Client: The site on this target, the TRAP transporter substrate-binding protein DctP from Pseudomonadota, mixes nonpolar side chains with exposed backbone and charged groups. How can a binder cover the oily parts without stripping water from polar groups and leaving them unpaired?

The target sequence is: MNSCFTATRALIVALGLGSVCSAALAQEPIRMATAWSGGPHLDLFAKGFATKVEKLTGGKVKFQVFTGGTIGSPLKITESVQKKVAPAGHTWSGYDLGVDKTSVLFGGYPGTPGAEVLLHWLYNGGGVELWEQWRMEKFGIVGMPCGGHSDEIHMHSKKPVRKIEDLKGLKWRTSGAAAEIGASLGASTVILAGGDVYPALERGLVDAIEWSTPGVNLPFGFQKISKYIVLPGMQTPASVQECQFSKALWDGFDAQTQMLIRQAAKLSTLESWMEINRMDMDALETFRKQGVTIMRVDDSYIEAWKKATRAWEDKYAADPKEVWFKKVLEHKRAFEARWEASKSYRRDLR

The starting design, an 89-residue minibinder, is: GSSSDDDSEYSSALWKFMTELAKEDDDAPEYEEFRRAFRRLMAKGPGDREAMREFESALRKLSKKLGDDDSELGRALREFIRAFRRFMR

The predicted pose of the binder on its target:
Amino acid sequence: MNSCFTATRALIVALGLGSVCSAALAQEPIRMATAWSGGPHLDLFAKGFATKVEKLTGGKVKFQVFTGGTIGSPLKITESVQKKVAPAGHTWSGYDLGVDKTSVLFGGYPGTPGAEVLLHWLYNGGGVELWEQWRMEKFGIVGMPCGGHSDEIHMHSKKPVRKIEDLKGLKWRTSGAAAEIGASLGASTVILAGGDVYPALERGLVDAIEWSTPGVNLPFGFQKISKYIVLPGMQTPASVQECQFSKALWDGFDAQTQMLIRQAAKLSTLESWMEINRMDMDALETFRKQGVTIMRVDDSYIEAWKKATRAWEDKYAADPKEVWFKKVLEHKRAFEARWEASKSYRRDLR
Amino acid sequence: GSSSDDDSEYSSALWKFMTELAKEDDDAPEYEEFRRAFRRLMAKGPGDREAMREFESALRKLSKKLGDDDSELGRALREFIRAFRRFMR
Repeated sequence: MNSCFTATRALIVALGLGSVCSAALAQEPIRMATAWSGGPHLDLFAKGFATKVEKLTGGKVKFQVFTGGTIGSPLKITESVQKKVAPAGHTWSGYDLGVDKTSVLFGGYPGTPGAEVLLHWLYNGGGVELWEQWRMEKFGIVGMPCGGHSDEIHMHSKKPVRKIEDLKGLKWRTSGAAAEIGASLGASTVILAGGDVYPALERGLVDAIEWSTPGVNLPFGFQKISKYIVLPGMQTPASVQECQFSKALWDGFDAQTQMLIRQAAKLSTLESWMEINRMDMDALETFRKQGVTIMRVDDSYIEAWKKATRAWEDKYAADPKEVWFKKVLEHKRAFEARWEASKSYRRDLR
Repeated sequence: GSSSDDDSEYSSALWKFMTELAKEDDDAPEYEEFRRAFRRLMAKGPGDREAMREFESALRKLSKKLGDDDSELGRALREFIRAFRRFMR
């Protein structure tokens, strides 16, 4: 202090004040806690978003992306951002189901439409605006989608699963609303963090698991210790991941920087969706070459899931305490009805 | 010292290698030991010193087995080893 002040005009201006002020204004990368130990969720979604922000802002905003478990619990990223343990986060909003049921309506659950419809609802149908309002009102943070993918694998299973009766007593690792809905259909559901999924399947603590899409799942090696891949992805027809920012961090950005971050998040969602679809095609070929038995559930299984999903939705929409759940569900359904009513337009363009 | 870029580069290279390893049907002891060490590291977390030491040991054995193999698997391993060395520095 005194040596800097003693060199007031000549030293501070000439030597170090300009350079020291420039160095002091050169911001440290912003720490981003993630739910992800590795793979596409870390690299394609979280790091892909961070790279886009850096490029679009000309280096003004840089995120340091941390693997899951390095900053707080990988299942509690929202809490870490709320409590300012980390200024930024990257997660799946459905991990917040136990805190707020509305979380799965944005992030993915059995009632989620296919990825194209979901992305149109989010970006052109008012979904992102509801998401941001909900996160601010209920959690005091900024949240937005910043990564996405299409259909997941329904199960990697040690047992064949084709009929709804095959769910009865099946020990199944899943998460979010699918855990509740699967339980209502007779499964014995368990929620585990990603790093615990393979050991639980290997040790026989569960009969089956779901994690994500074919391309995401391949490097985990689930196909090495389970004989069956069960399709389609009834539990998650599409999913989006979430970028989160503390209110203090977000409010510190000027309006132009906020706009560029929003554009980076939207671009990250679109590009990850396209890249994951490419990876999924390659991974399915690999599974077939490895002799995995790929099976589809029958139509009665699908109809049972649709019915149970609707019942689950209606249960929480009727709860007077679930004001946001009802609001978001009705908004989503109204958009989907408009989409369905206009469906013949696209077929005619083929 | 390690930078944030070294940490994330290590994780990215590891997962690229795990993707190539996942394509292998060969159950050679070095592959199975590495897969086991990797899964334990995932279960224990990136900060667990015992899991990391076991992973490093399994990696050395795997590196000896693959040597200069010019397959996608061999190239992914060498890329990972370079990133891992920077991470451990």

Consultant: We can judge each step against the parent, the best design up to that point. All structures and binding effects here are computed estimates, with no experimental test behind them. The starting design has no reliably predicted placement on the target.

Client: Is binding lower or higher after the binder substitutions Ser11Thr, Trp15Ile and Arg39Lys?

Consultant: Lower, by prediction, so the parent stays. The first two lie in helix 1 and the third in helix 2. Neither design docks convincingly, so contacts cannot explain the loss.

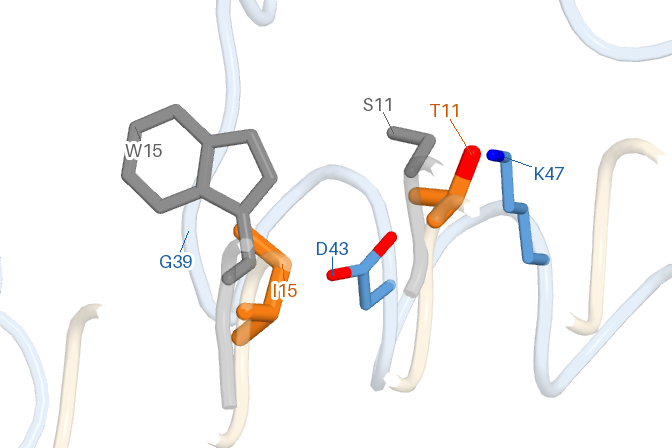
Trp15Ile and Ser11Thr, with the old binder overlaid on the new pose, show old side chains in gray, new ones in orange, and target Gly39, Asp43 and Lys47 in blue. In every panel, a dashed line is a polar contact in that particular model; the description keeps to bonds found in a majority of the models.

Client: Does Leu41Val give better affinity than the parent has?

Consultant: No, about equal predicted affinity. Shortening this helix 2 side chain leaves the placement uncertain, and the substitution is set aside.

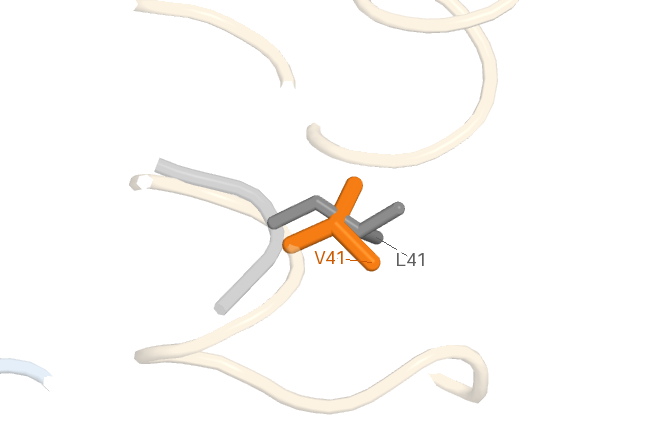
Leu41Val is shown with no target residue close enough to draw.

Client: Is the effect of Asp6Glu positive, negative or null?

Consultant: Null, in the prediction. This lengthens an acid in helix 1 without settling the binder on the target, so Asp6 stays.

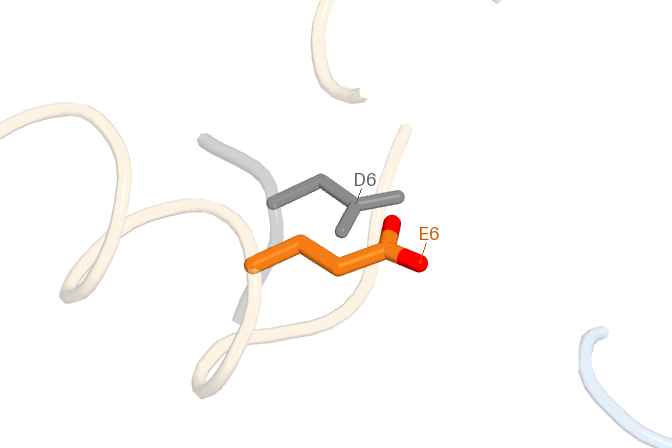
Asp6Glu is shown with the old binder overlaid on the new pose and no target residue nearby.

Client: Is the Met18Ala variant a weaker or stronger partner?

Consultant: Much stronger, the prediction suggests, and it becomes the parent. The binder now has a defined placement, with Ala18 in helix 1 just grazing target Pro219. So light a contact hardly explains the gain; more likely, the long methionine obstructs a close approach.

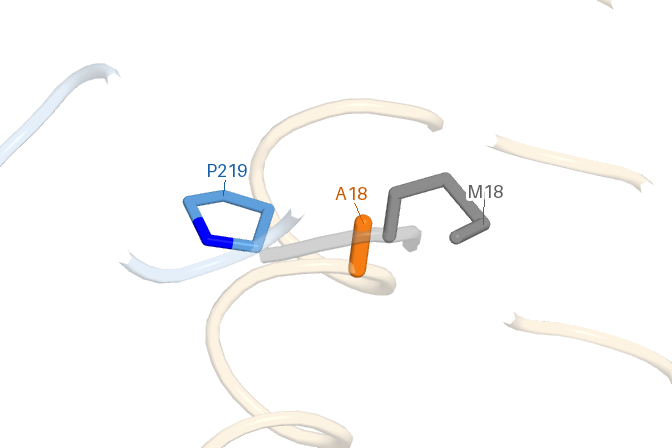
Met18Ala is shown beside target Pro219.

Client: Does binding get worse or better with Asp5Glu, Asp7Glu and Ser57Arg?

Consultant: Most likely neither, as modelled, so none is kept. In helix 1, Asp7 has a backbone hydrogen bond to target Lys47, whereas Glu7 rests against target Thr67 and hydrogen-bonds to it, perhaps an even trade. Binder positions 5 and 57 make no lasting target contact either way.

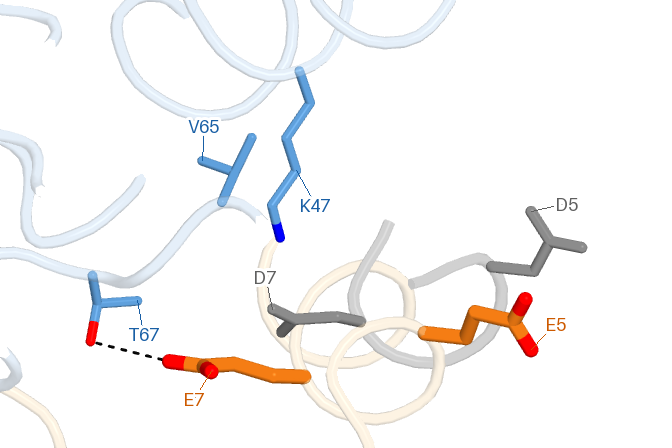
Asp7Glu and Asp5Glu are shown with target Lys47, Val65 and Thr67.

Client: Is binding lower or higher after Ala22Lys, Glu24Gln, Asp25Tyr and Arg35Lys?

Consultant: Predicted binding is far lower, and the parent stands. In the parent, Ala22 in helix 1 lies against target Leu218 and has a backbone hydrogen bond to target Gln290. Binder Glu24, Asp25 and Arg35 all contact target Lys224. The variant loses its reliable placement. Crowding at position 22, or losing loop acids beside a lysine, could be responsible, but no single substitution can be blamed.

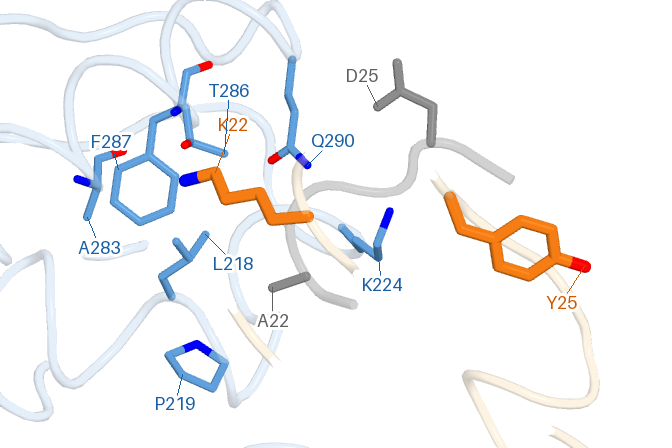
Ala22Lys and Asp25Tyr are overlaid on the earlier pose, near target Leu218, Lys224 and Gln290.

Client: Does Met42Leu improve on the parent's affinity?

Consultant: No, predicted affinity is far poorer, so Met42 stays. From helix 2, it nestles against target Gly38 and Phe220 and has a backbone hydrogen bond to target Ser37. With leucine, the docking becomes uncertain. Both are hydrophobic, so the spot probably needs methionine's reach and flexible, unbranched shape.

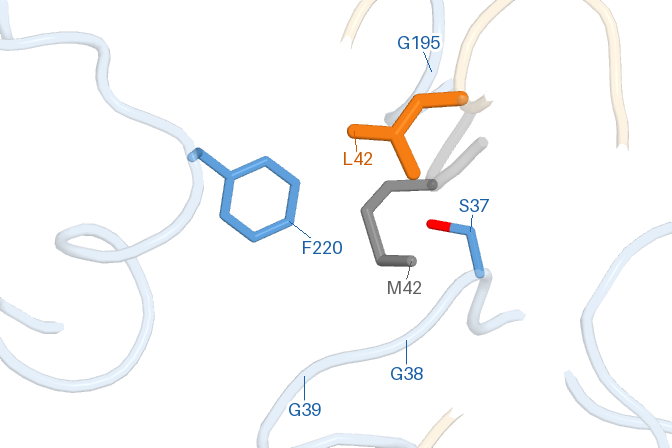
Met42Leu is shown with target Ser37, Gly38 and Phe220.

Client: Is the combined effect of Ser8Arg, Glu32Asp, Met42Ala and Ala43Gly positive, negative or null?

Consultant: Strongly negative, as computed, and the set is dropped. In the parent, Ser8 brushes target Lys47, Ala43 brushes target Gly195, and Glu32 has no lasting contact. The variant has no dependable placement. Losing the Met42 side chain is a plausible cause, though arginine near a lysine, or glycine loosening helix 2, could contribute.

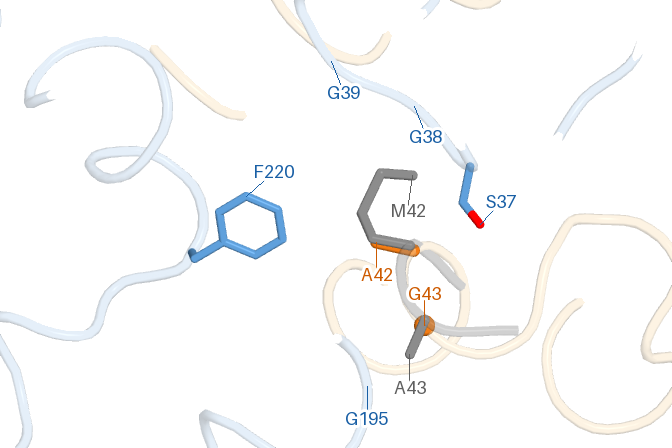
Met42Ala and Ala43Gly are shown with target Ser37, Gly38, Gly195 and Phe220.

Client: Do Ser4Pro, Asp7Glu, Ser8Leu and Pro46Tyr make a weaker or stronger partner?

Consultant: Stronger, it appears from the model, and this becomes the parent. Pro4 meets target Gln64 and Phe66, where serine made no lasting contact. Leu8 covers target Leu42 and Val65, where serine only brushed Lys47. Glu7 again trades Lys47 for target Thr67. In a binder loop, Tyr46 keeps proline's contact with Thr67 and adds a hydrogen bond to the target's Ser37 backbone.

Elsewhere, binder Asp5 gains a hydrogen bond to target Gln64, while binder Ser11 loses one to target Asp43. Added nonpolar burial probably helps, but the credit belongs to the set.

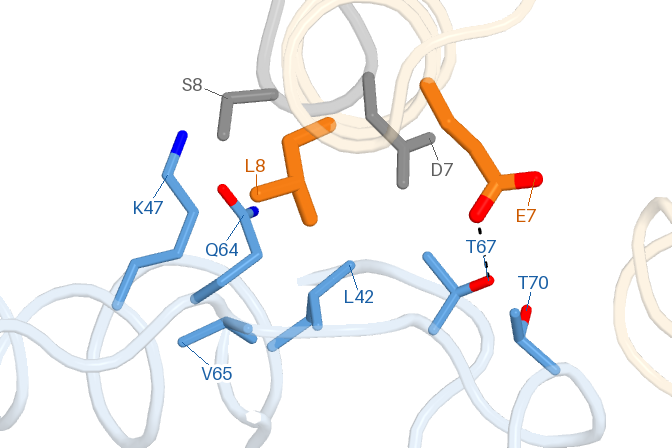
Ser8Leu and Asp7Glu, with the old binder overlaid on the new pose, are shown with target Leu42, Lys47, Val65 and Thr67.

Client: Does binding get worse or better with Phe34Leu?

Consultant: Much worse, the prediction says, so Phe34 stays. Neither side chain at this helix 2 position holds a target contact, yet binder Asp5 loses its bond to target Gln64 and binder Glu7 loses target Thr67. The ring may brace the binder's own fold and so position helix 1.

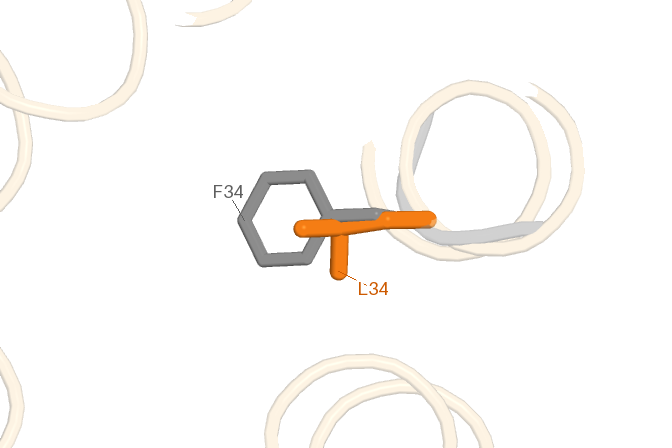
Phe34Leu is shown with the old binder overlaid on the new pose and no target residue nearby.

Client: Is binding lower or higher after Glu7Tyr?

Consultant: Far lower in the model, and Glu7 is retained. Tyrosine still leans on target Thr67 but lacks glutamate's hydrogen bond. Aspartate lacks that bond too, with no evident cost in the earlier comparison, so the ring's bulk or the lost charge may also matter.

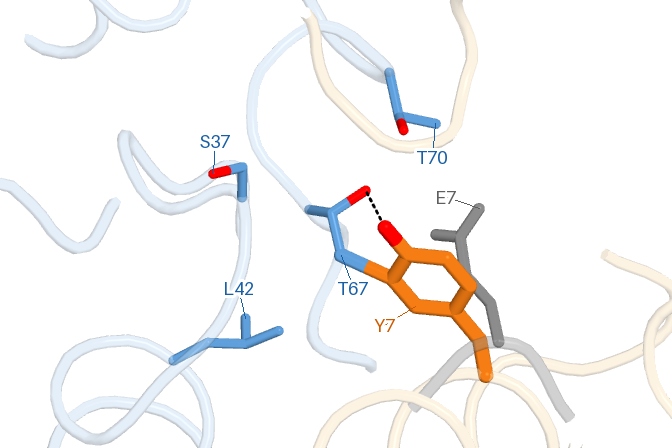
Glu7Tyr is shown with target Ser37, Leu42, Thr67 and Thr70.

Client: Do Asp5Glu, Ala22Gly and Leu41Val give better affinity than the parent has?

Consultant: Yes, better predicted affinity, and all three carry forward. Gly22 gives up alanine's contact with target Leu218 but keeps the backbone hydrogen bond to target Gln290, and binder Glu24 gains one to Gln290 as well. Glu5 only skims target Gln64, losing aspartate's bond, and position 41 has no lasting contact before or after. Glycine may let the end of helix 1 settle closer, though its effect is not isolated.

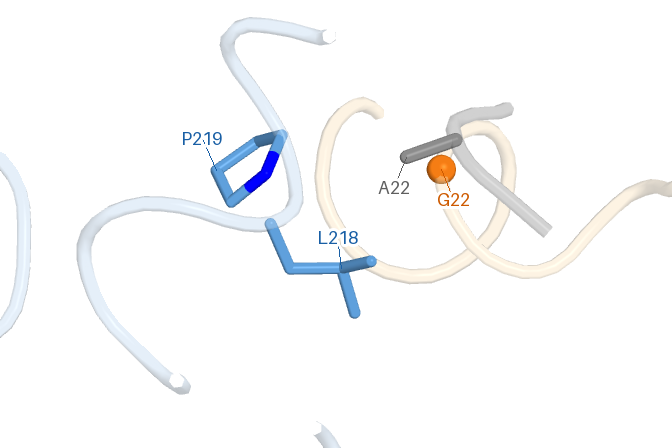
Ala22Gly is shown with target Leu218 and Pro219.

Client: Is the effect of Asp25His positive, negative or null?

Consultant: Negative, by prediction, so Asp25 stays. This loop aspartate lightly touches target Lys224, Lys289 and Gln290. Histidine sits against Gln290, and binder Ser12 gains a hydrogen bond to target Asp43, but these apparently fail to repay the loss of negative charge near the lysines.

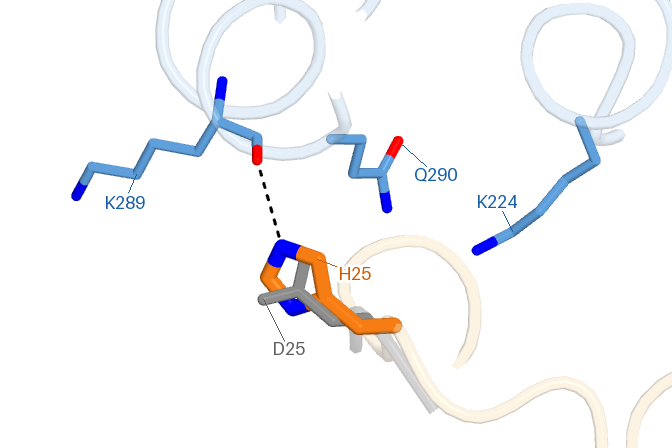
Asp25His is shown with target Lys224, Lys289 and Gln290.

Client: Do Glu24Gln, Glu32Ile and Glu79Ala make a weaker or stronger partner?

Consultant: Much weaker, it appears from the model, and none is kept. Gln24 retains the backbone hydrogen bond to target Lys224 but loses that to Gln290. Ile32 loses glutamate's slight contact with target Tyr198, and position 79, in helix 4, has no lasting contact either way. Each substitution removes an acid, so weaker attraction to the target's lysines is possible, but their shares cannot be separated.

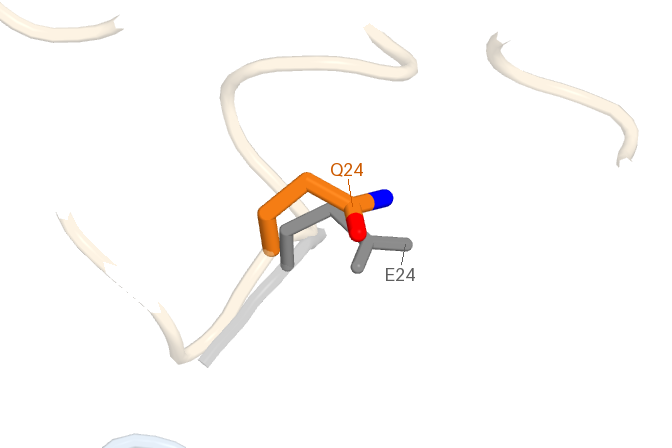
Glu24Gln is shown with no target residue close enough to draw.

Client: Which design is best overall?

Consultant: The one carrying Ser4Pro, Asp5Glu, Asp7Glu, Ser8Leu, Met18Ala, Ala22Gly, Leu41Val and Pro46Tyr. It has a confidently modelled interface and is predicted to bind far better than the starting design.

Its sequence is: GSSPEDELEYSSALWKFATELGKEDDDAPEYEEFRRAFRRVMAKGYGDREAMREFESALRKLSKKLGDDDSELGRALREFIRAFRRFMR

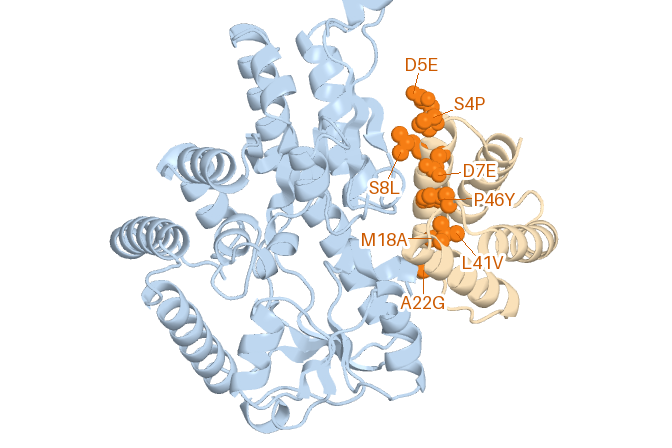
The final complex shows the target in pale blue, the binder in pale orange, and side chains that differ from the start as orange spheres.

Client: So what does this target want from a binder?

Consultant: The predictions favor a nonpolar center: binder Trp15, Phe38 and Met42 gather around target Phe220, with Trp15 also covering the target's Gly38 to Pro40 stretch and Pro219. Binder Arg39 lies against target Tyr198 and bonds to the Phe220 backbone. Small side chains suit binder positions 18 and 22.

On one flank, the predictions favor nonpolar Pro4 and Leu8 against the target's Gln64 to Phe66 strand, with Glu7 and Tyr46 hydrogen-bonding to target Thr67 and Ser37, respectively. On the other, they favor an acidic loop of Glu24, Asp25 and Asp27, the last forming a salt bridge with target Lys224.

They disfavor methionine at binder position 18, leucine or alanine at 42 (alanine appears only in combination), tyrosine at 7, removing those loop acids, and shrinking Phe34, which seems to support the interface from within.